Substitutions in a minibinder against a Streptomyces thioredoxin domain-containing protein

The target is a thioredoxin domain-containing protein from Streptomyces. The site is a mostly helical surface where hydrophobic side chains lie among many acidic ones.

Target sequence: MSDTTPSSTSGPVVLDVWCELQCPDCRTALDDIRALRARFGDRMDIRLRHFPLEKHQHAFAAAQASEEAFEQGQGWPYVEAVLADTERLATRGESFLVEVAAELGLDAEEFETALIDGRHILIVDADQAEGKAIGVTGTPTYVIGDERLDGGKSQEGLRERIEQIAERLLAP

Starting binder, with 78 residues and three helices: QEEREEFLEERREFLDEYFELRDKALEKREKFDPRDPNSPAYKIMREAKEAAKSKGTPRERMRAYYEKYKELMEELLA

Structure prediction before any mutation:
Amino acid sequence: MSDTTPSSTSGPVVLDVWCELQCPDCRTALDDIRALRARFGDRMDIRLRHFPLEKHQHAFAAAQASEEAFEQGQGWPYVEAVLADTERLATRGESFLVEVAAELGLDAEEFETALIDGRHILIVDADQAEGKAIGVTGTPTYVIGDERLDGGKSQEGLRERIEQIAERLLAP
Amino acid sequence: QEEREEFLEERREFLDEYFELRDKALEKREKFDPRDPNSPAYKIMREAKEAAKSKGTPRERMRAYYEKYKELMEELLA
């Protein structure tokens, strides 16, 4: 039956944000992410993609921490709390990551174990490898549809561009 | 303490081989994405996490995760 061919309509528009939690520019991106979430709701799926920068000593650990927070159901609150104080992450490392988890009421013993037992390494590494393969060189970097938008130190007008692309992709 | 340092050293050694196998897989595949159900990485990650899930200590979980990861990666690369 030829009419059983799947429709070309898709689910929500996916916005991938390559980010790392020791990067102050990613803290700035949170305002845009909140605005996009408010405007598009469940029509846009905003996904954190990990891109720990080599110059940031604790970025890889923080990426693993955020994955555990997502697994425990508090991913975005965790990401926001860590990004609120990138200097404390830079100076205190894993102890700050565990402190934030405790403040959010996460299972601290399981969280601390997750930072060292390797359970999240594959996803962080795969995100970083994919980011490199598609040309990501800094954070934040946004991908929506077939466009990659560099949000490093200059994010002016970037949210509007993302909105325009999203509206085009959602159009009938 | 010394037991923690020995664990972290073992973890570092596993990570070195882990990345070597991952690099070989990327050379043979266009996409290696553990979030994509159609990617072999998806199956490998989930099976490795499942193998580690019931173990008690972090060291036991790390070994179980790595052993399953290595097994499945070698099958993929064969």
């Amino acid at each position: 039956m030829s009419d059983t061919t799947p429709s070309s309509t898709s689910g929500p528009v996916v916005l991938d944000v390559w980010c790392e939690l020791q990067c102050p520019d990613c803290r700035t991106a949170l305002d845009d992410i909140r605005a996009l979430r408010a405007r598009f709701g469940d029509r846009m799926d905003i996904r954190l993609r990990h891109f720990p920068l080599e110059k940031h000593q604790h970025a890889f650990a923080a990426a693993q921490a955020s994955e555990e927070a997502f697994e425990q159901g508090q991913g975005w609150p965790y990401v926001e709390a860590v990004l609120a104080d990138t200097e404390r992450l830079a100076t205190r490392g894993e102890s700050f990551l565990v402190e934030v988890a405790a403040e959010l009421g996460l299972d601290a013993e399981e969280f601390e174990t997750a930072l060292i037992d390797g359970r999240h390494i594959l996803i962080v590494d795969a995100d970083q490898a994919e980011g490199k393969a598609i040309g990501v060189t800094g954070t934040p970097t946004y991908v929506i549809g077939d466009e990659r938008l560099d949000g490093g130190k200059s994010q002016e007008g970037l949210r509007e561009r993302i909105e325009q692309i999203a509206e085009r992709l959602l159009a009938p | 303490q010394e037991e923690r340092e020995e664990f972290l050293e073992e973890r570092r050694e596993f990570l070195d081989e882990y990345f070597e196998l991952r690099d070989k897989a990327l050379e043979k595949r266009e996409k290696f994405d553990p979030r994509d159900p159609n990617s072999p990485a998806y199956k490998i990650m989930r099976e490795a996490k499942e193998a580690a899930k019931s173990k008690g200590t972090p060291r036991e979980r790390m070994r179980a995760y790595y052993e399953k990861y290595k097994e499945l990666m070698e099958e993929l690369l064969a």

Every structure here is computed rather than measured, as is every gain, loss or lack of change.

The first mutant is L15H/Y18F/P58K. In binder helix 1, Leu15 touches target Ile121, and Tyr18 touches target Ile121 and Leu122, hydrogen bonding to the latter's backbone. Pro58, in helix 3, rests against target Ile116. Predicted affinity is higher, and this becomes the parent sequence, on which the next mutant is built. Phe18 loses the hydrogen bond, while Lys58 adds contact with target Thr113 and a salt bridge to Glu112. That charge pair may help, but no substitution can be credited alone.

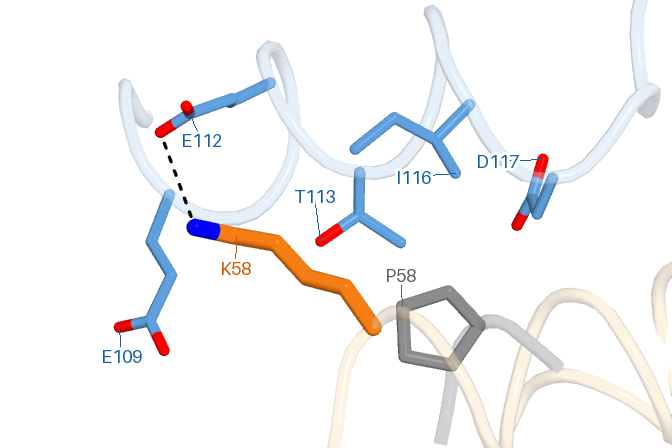
P58K near target Glu112, Thr113 and Ile116, with the old side chain gray, the new one orange and target residues blue. Dashes in these pictures mark polar contacts in a single prediction; a bond that most other predictions lack is treated as absent in the text.

M45A shortens a helix 2 methionine that touches target Ile123. The result is a predicted gain, and the substitution is kept. Ala45 only grazes target Leu122, but binder Phe32 and Tyr65 now reach target Leu122 and Ile121, respectively. Removing bulk may let other side chains settle closer.

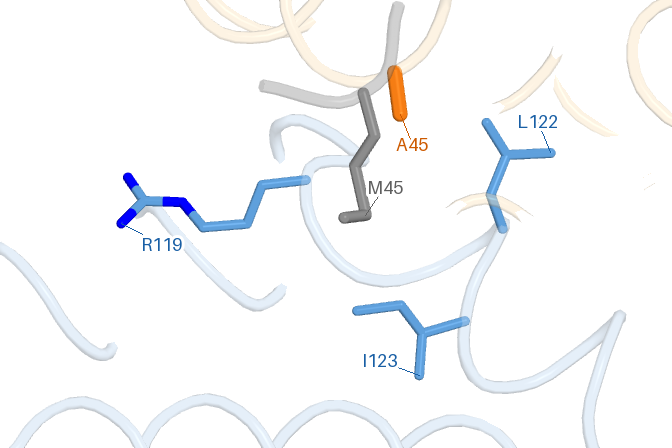
M45A with target Arg119, Leu122 and Ile123.

F18Y returns a hydroxyl to the binder ring lying against target Ile121 and Leu122. Predicted affinity is much lower, so Phe18 stays. The tyrosine keeps both neighbors, while binder Lys58 loses target Thr113 and binder Tyr65 loses target Ile121. In this setting, accommodating the hydroxyl may disturb packing elsewhere.

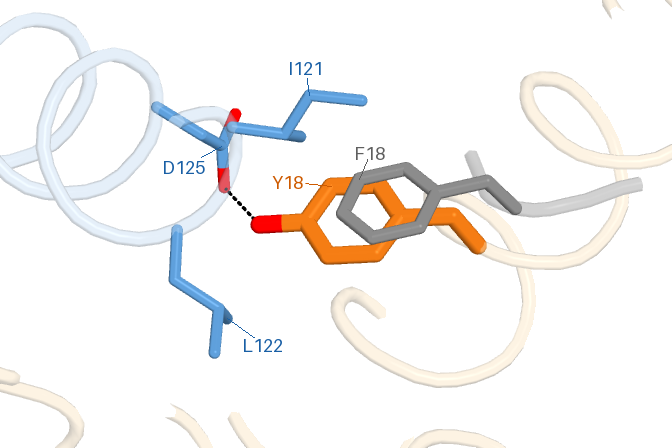
F18Y with target Ile121, Leu122 and Asp125.

Y66H replaces a helix 3 tyrosine that sits against target Gly118. It brings a predicted gain and joins the parent sequence. His66 has no lasting target contact, but binder His15 and Phe18 now meet Gly118, and His15 hydrogen bonds to the backbone of target Ile116. Some packing on target Ile121 and Leu122 is lost, as is a close approach of like charges, binder Asp33 and target Glu130. The smaller ring perhaps lets helix 1 shift favorably.

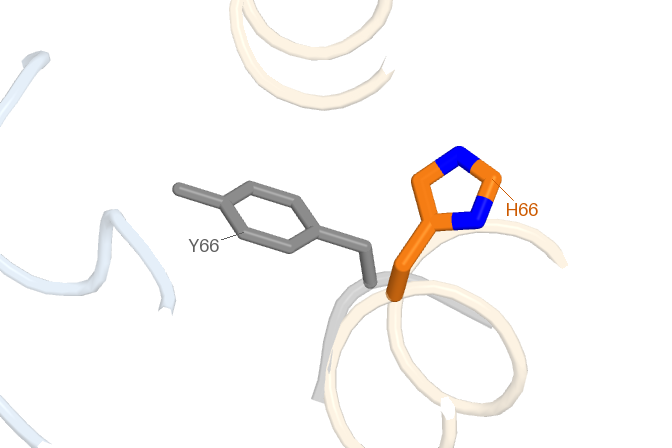
Y66H, with the old binder overlaid on the new pose.

Y65W enlarges the neighboring binder ring, which contacts target Asp117 and Arg119. This gives a predicted loss, and Tyr65 is retained. Trp65 also covers target Gly118, while binder His15 and Phe18 lose that residue and the His15 hydrogen bond disappears. The indole may compete with helix 1 for space.

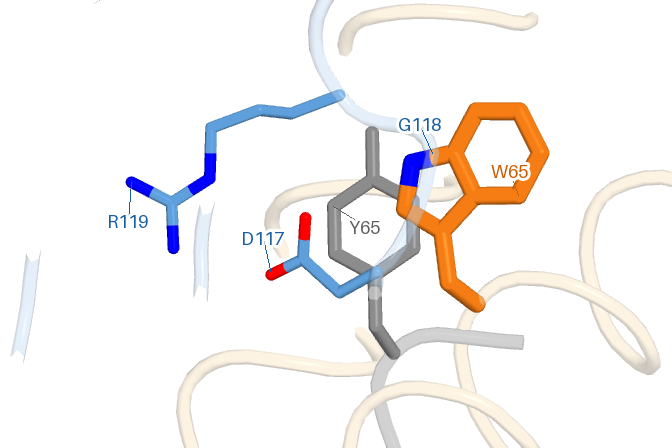
Y65W with target Asp117, Gly118 and Arg119.

R35K alters a binder loop arginine that touches target Ile123 and forms salt bridges with Glu67 and Asp127. A large predicted loss follows, so the arginine stays. Lysine keeps Ile123 and Asp127 but misses Glu67, and binder Arg11 and His15 lose their hydrogen bonds to the target backbone. Arginine's broad guanidinium group probably spans the acids better than a single amine can.

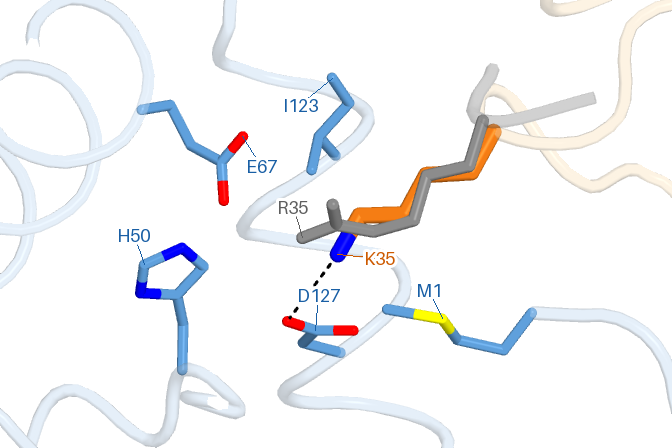
R35K with target Glu67, Ile123 and Asp127.

F18Y is now made in the parent sequence containing His66, where binder Phe18 lies against target Gly118. Predicted affinity is higher, and Tyr18 is carried forward. It only brushes target Asp117, Gly118 and Leu122, contacts that do not explain the gain. Since the two backgrounds tested differ only by Y66H, the effect of this hydroxyl appears to depend on binder position 66.

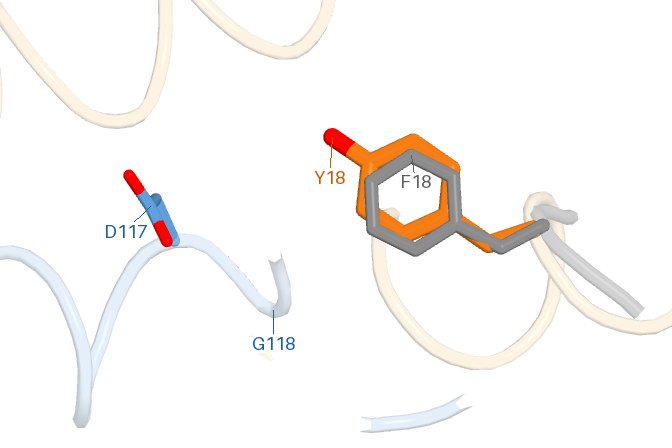
F18Y with target Asp117 and Gly118.

In F7Y/P34L/K58H, the replaced binder residues are Phe7 of helix 1, which touches target Ile116; loop residue Pro34, which touches target Leu122, Ile123 and Ala126; and Lys58, which contacts target Glu112 and Ile116. Predicted affinity falls sharply, and the mutant is dropped. It cannot be placed reliably on the target, so the cause remains unresolved.

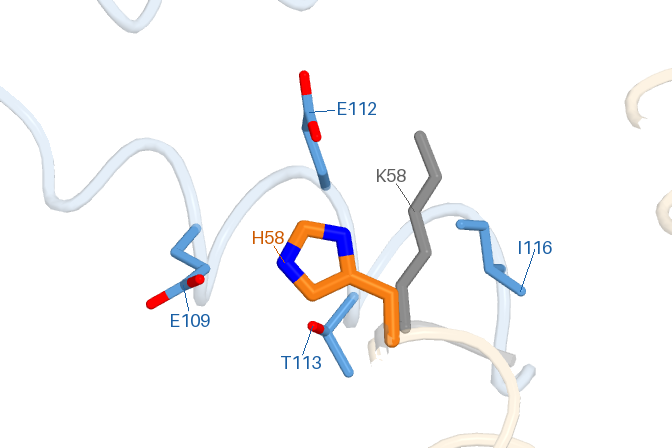
K58H overlaid on the earlier pose, with target Glu112, Thr113 and Ile116.

A41P changes a helix 2 alanine with no persistent target contact. Predicted affinity is about the same, and the parent sequence stands. Pro41 also stays clear of the target, though binder Phe32 regains target Leu122. Proline often disrupts helices, but this position seems to tolerate it.

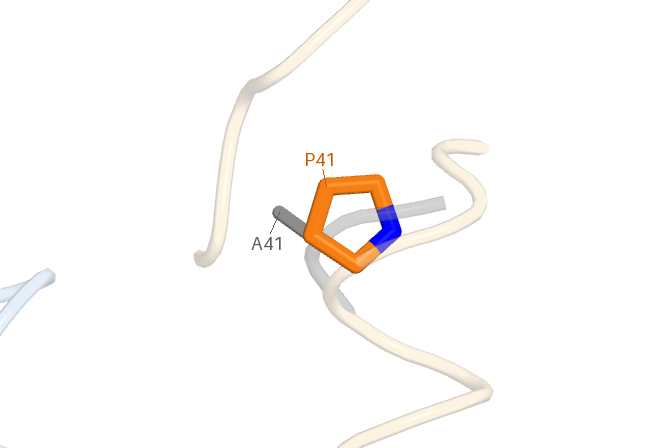
A41P in the binder.

K24E/A41P/R46Q combines that proline with changes at binder Lys24, a helix 1 residue without stable target contact, and Arg46, which forms a salt bridge from helix 2 to target Glu71. The prediction is essentially unchanged, and none is kept. Gln46 scarcely reaches Glu71, suggesting that this bridge is dispensable, although the other substitutions could mask a cost.

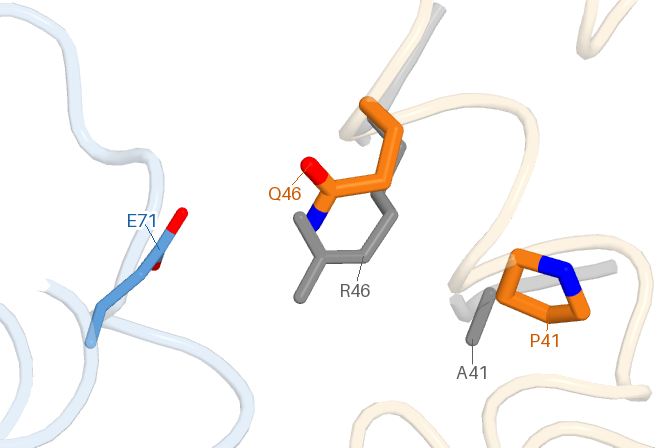
R46Q and A41P with target Glu71.

P34A/R46K/K53M replaces the binder proline lying on target Leu122, Ile123 and Ala126, the arginine paired with target Glu71, and a loop lysine that skims target Glu110. The predicted loss is large, and the mutant is set aside. Ala34 no longer reaches Ala126, Lys46 makes no bridge, and Met53 contacts the target only lightly. Binder His15 also loses its hydrogen bond and packing. A loop loosened by removing proline is one possible cause among several.

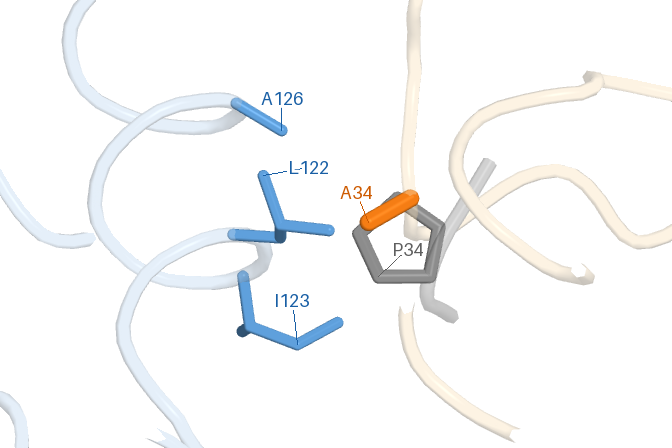
P34A with target Leu122, Ile123 and Ala126.

M62Y swaps a helix 3 methionine resting on target Ile116 for an aromatic residue. Predicted affinity is far lower, so Met62 remains. No dependable bound arrangement emerges; a rigid ring may not fit where flexible methionine does.

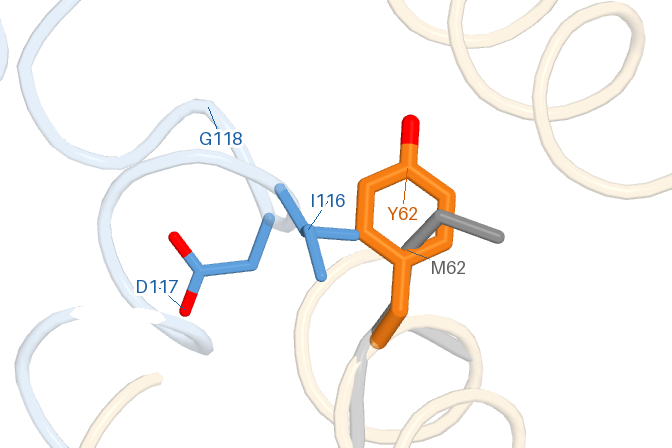
M62Y overlaid on the earlier pose, with target Ile116, Asp117 and Gly118.

K55Y changes a binder loop lysine that has no regular partner on the target. Predicted affinity holds level, and the substitution is not kept. Tyrosine finds no partner either, which probably explains the indifference.

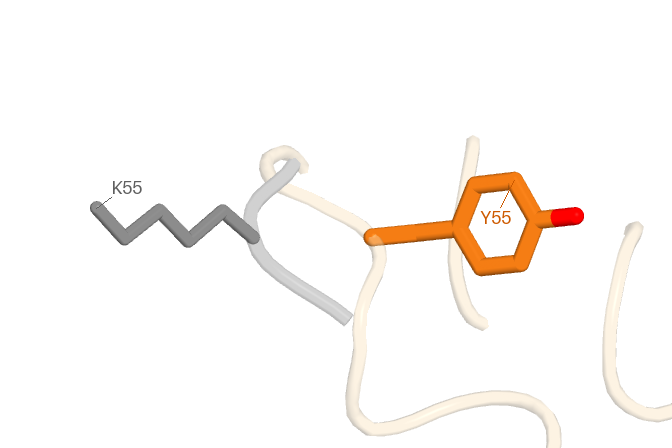
K55Y in the binder.

R22M removes the charge from a helix 1 arginine that touches target Leu122 and forms a salt bridge with Asp125. The outcome is a large predicted loss, leaving Arg22 in place. Methionine touches both residues but cannot form the bridge, and binder His15 loses its hydrogen bond. Packing alone seems a poor replacement for the charge pair.

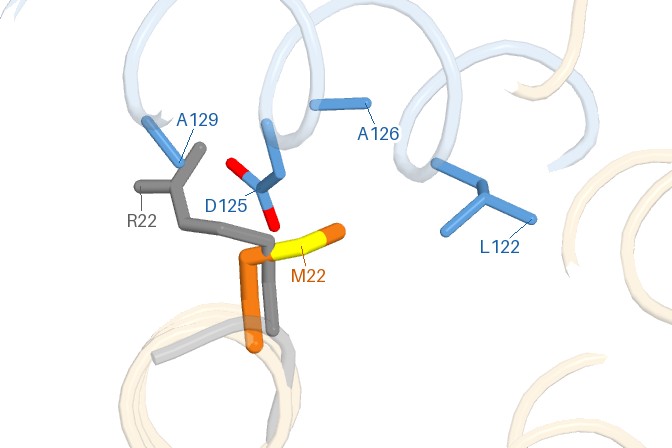
R22M with target Leu122, Asp125 and Ala126, the old binder overlaid on the new pose.

R22K/K58N/Y65L changes that same arginine, the binder lysine contacting target Glu112 and Ile116, and the binder tyrosine against target Asp117 and Arg119. Predicted affinity is much lower, and the parent sequence is unchanged. With no trustworthy model of the complex, altered charge pairing cannot be separated from loss of the ring.

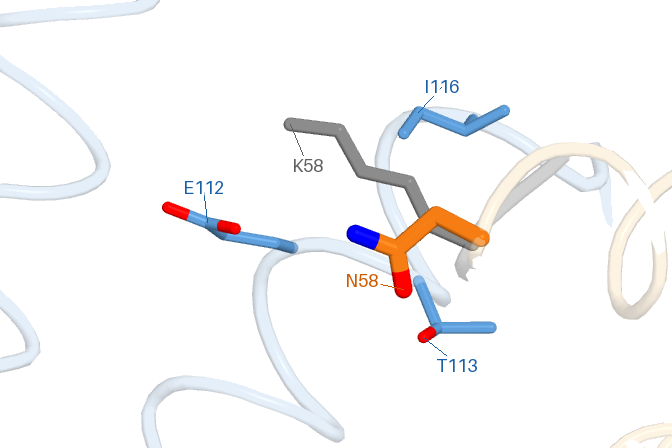
K58N overlaid on the earlier pose, with target Glu112, Thr113 and Ile116.

The best design overall carries L15H/M45A/P58K/Y66H, with position 18 back at its original tyrosine. Its interface is confidently modelled, and its predicted affinity is far higher than that of the starting binder.

Final sequence: QEEREEFLEERREFHDEYFELRDKALEKREKFDPRDPNSPAYKIAREAKEAAKSKGTKRERMRAYHEKYKELMEELLA

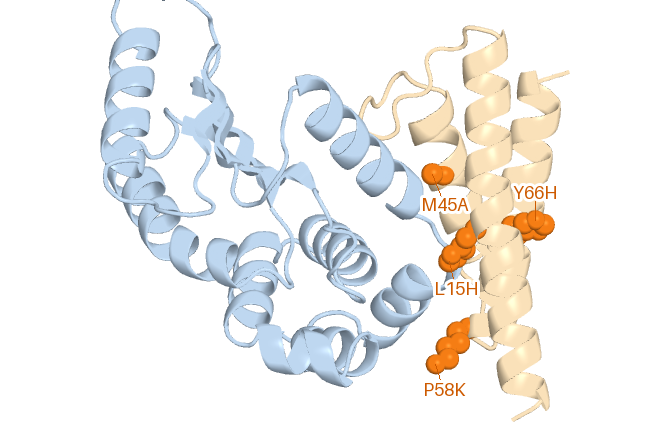
The final complex, with the target pale blue, the binder pale orange and side chains that differ from the start as orange spheres.

For this target, the predictions favor a binder that covers the hydrophobic residues and pairs with the surrounding acids. Binder Phe7 and Met62 supply nonpolar contact to target Ile116, while binder Phe19 and Pro34 together cover target Ile121, Leu122 and Ile123. Binder Arg11 and His15 hydrogen bond to the target backbone. Arginine is favored at binder position 22, facing target Asp125, and at 35, facing target Glu67 and Asp127. Binder Lys58 complements target Glu112, though it is never tested alone.

The predictions also favor leaving room, with alanine over methionine at binder position 45 and histidine over tyrosine at 66. They argue against tyrosine at 62, tryptophan at 65, methionine at 22 and even lysine at 35. Binder positions 41 and 55 appear tolerant, while the choice between phenylalanine and tyrosine at 18 depends on the rest of the sequence.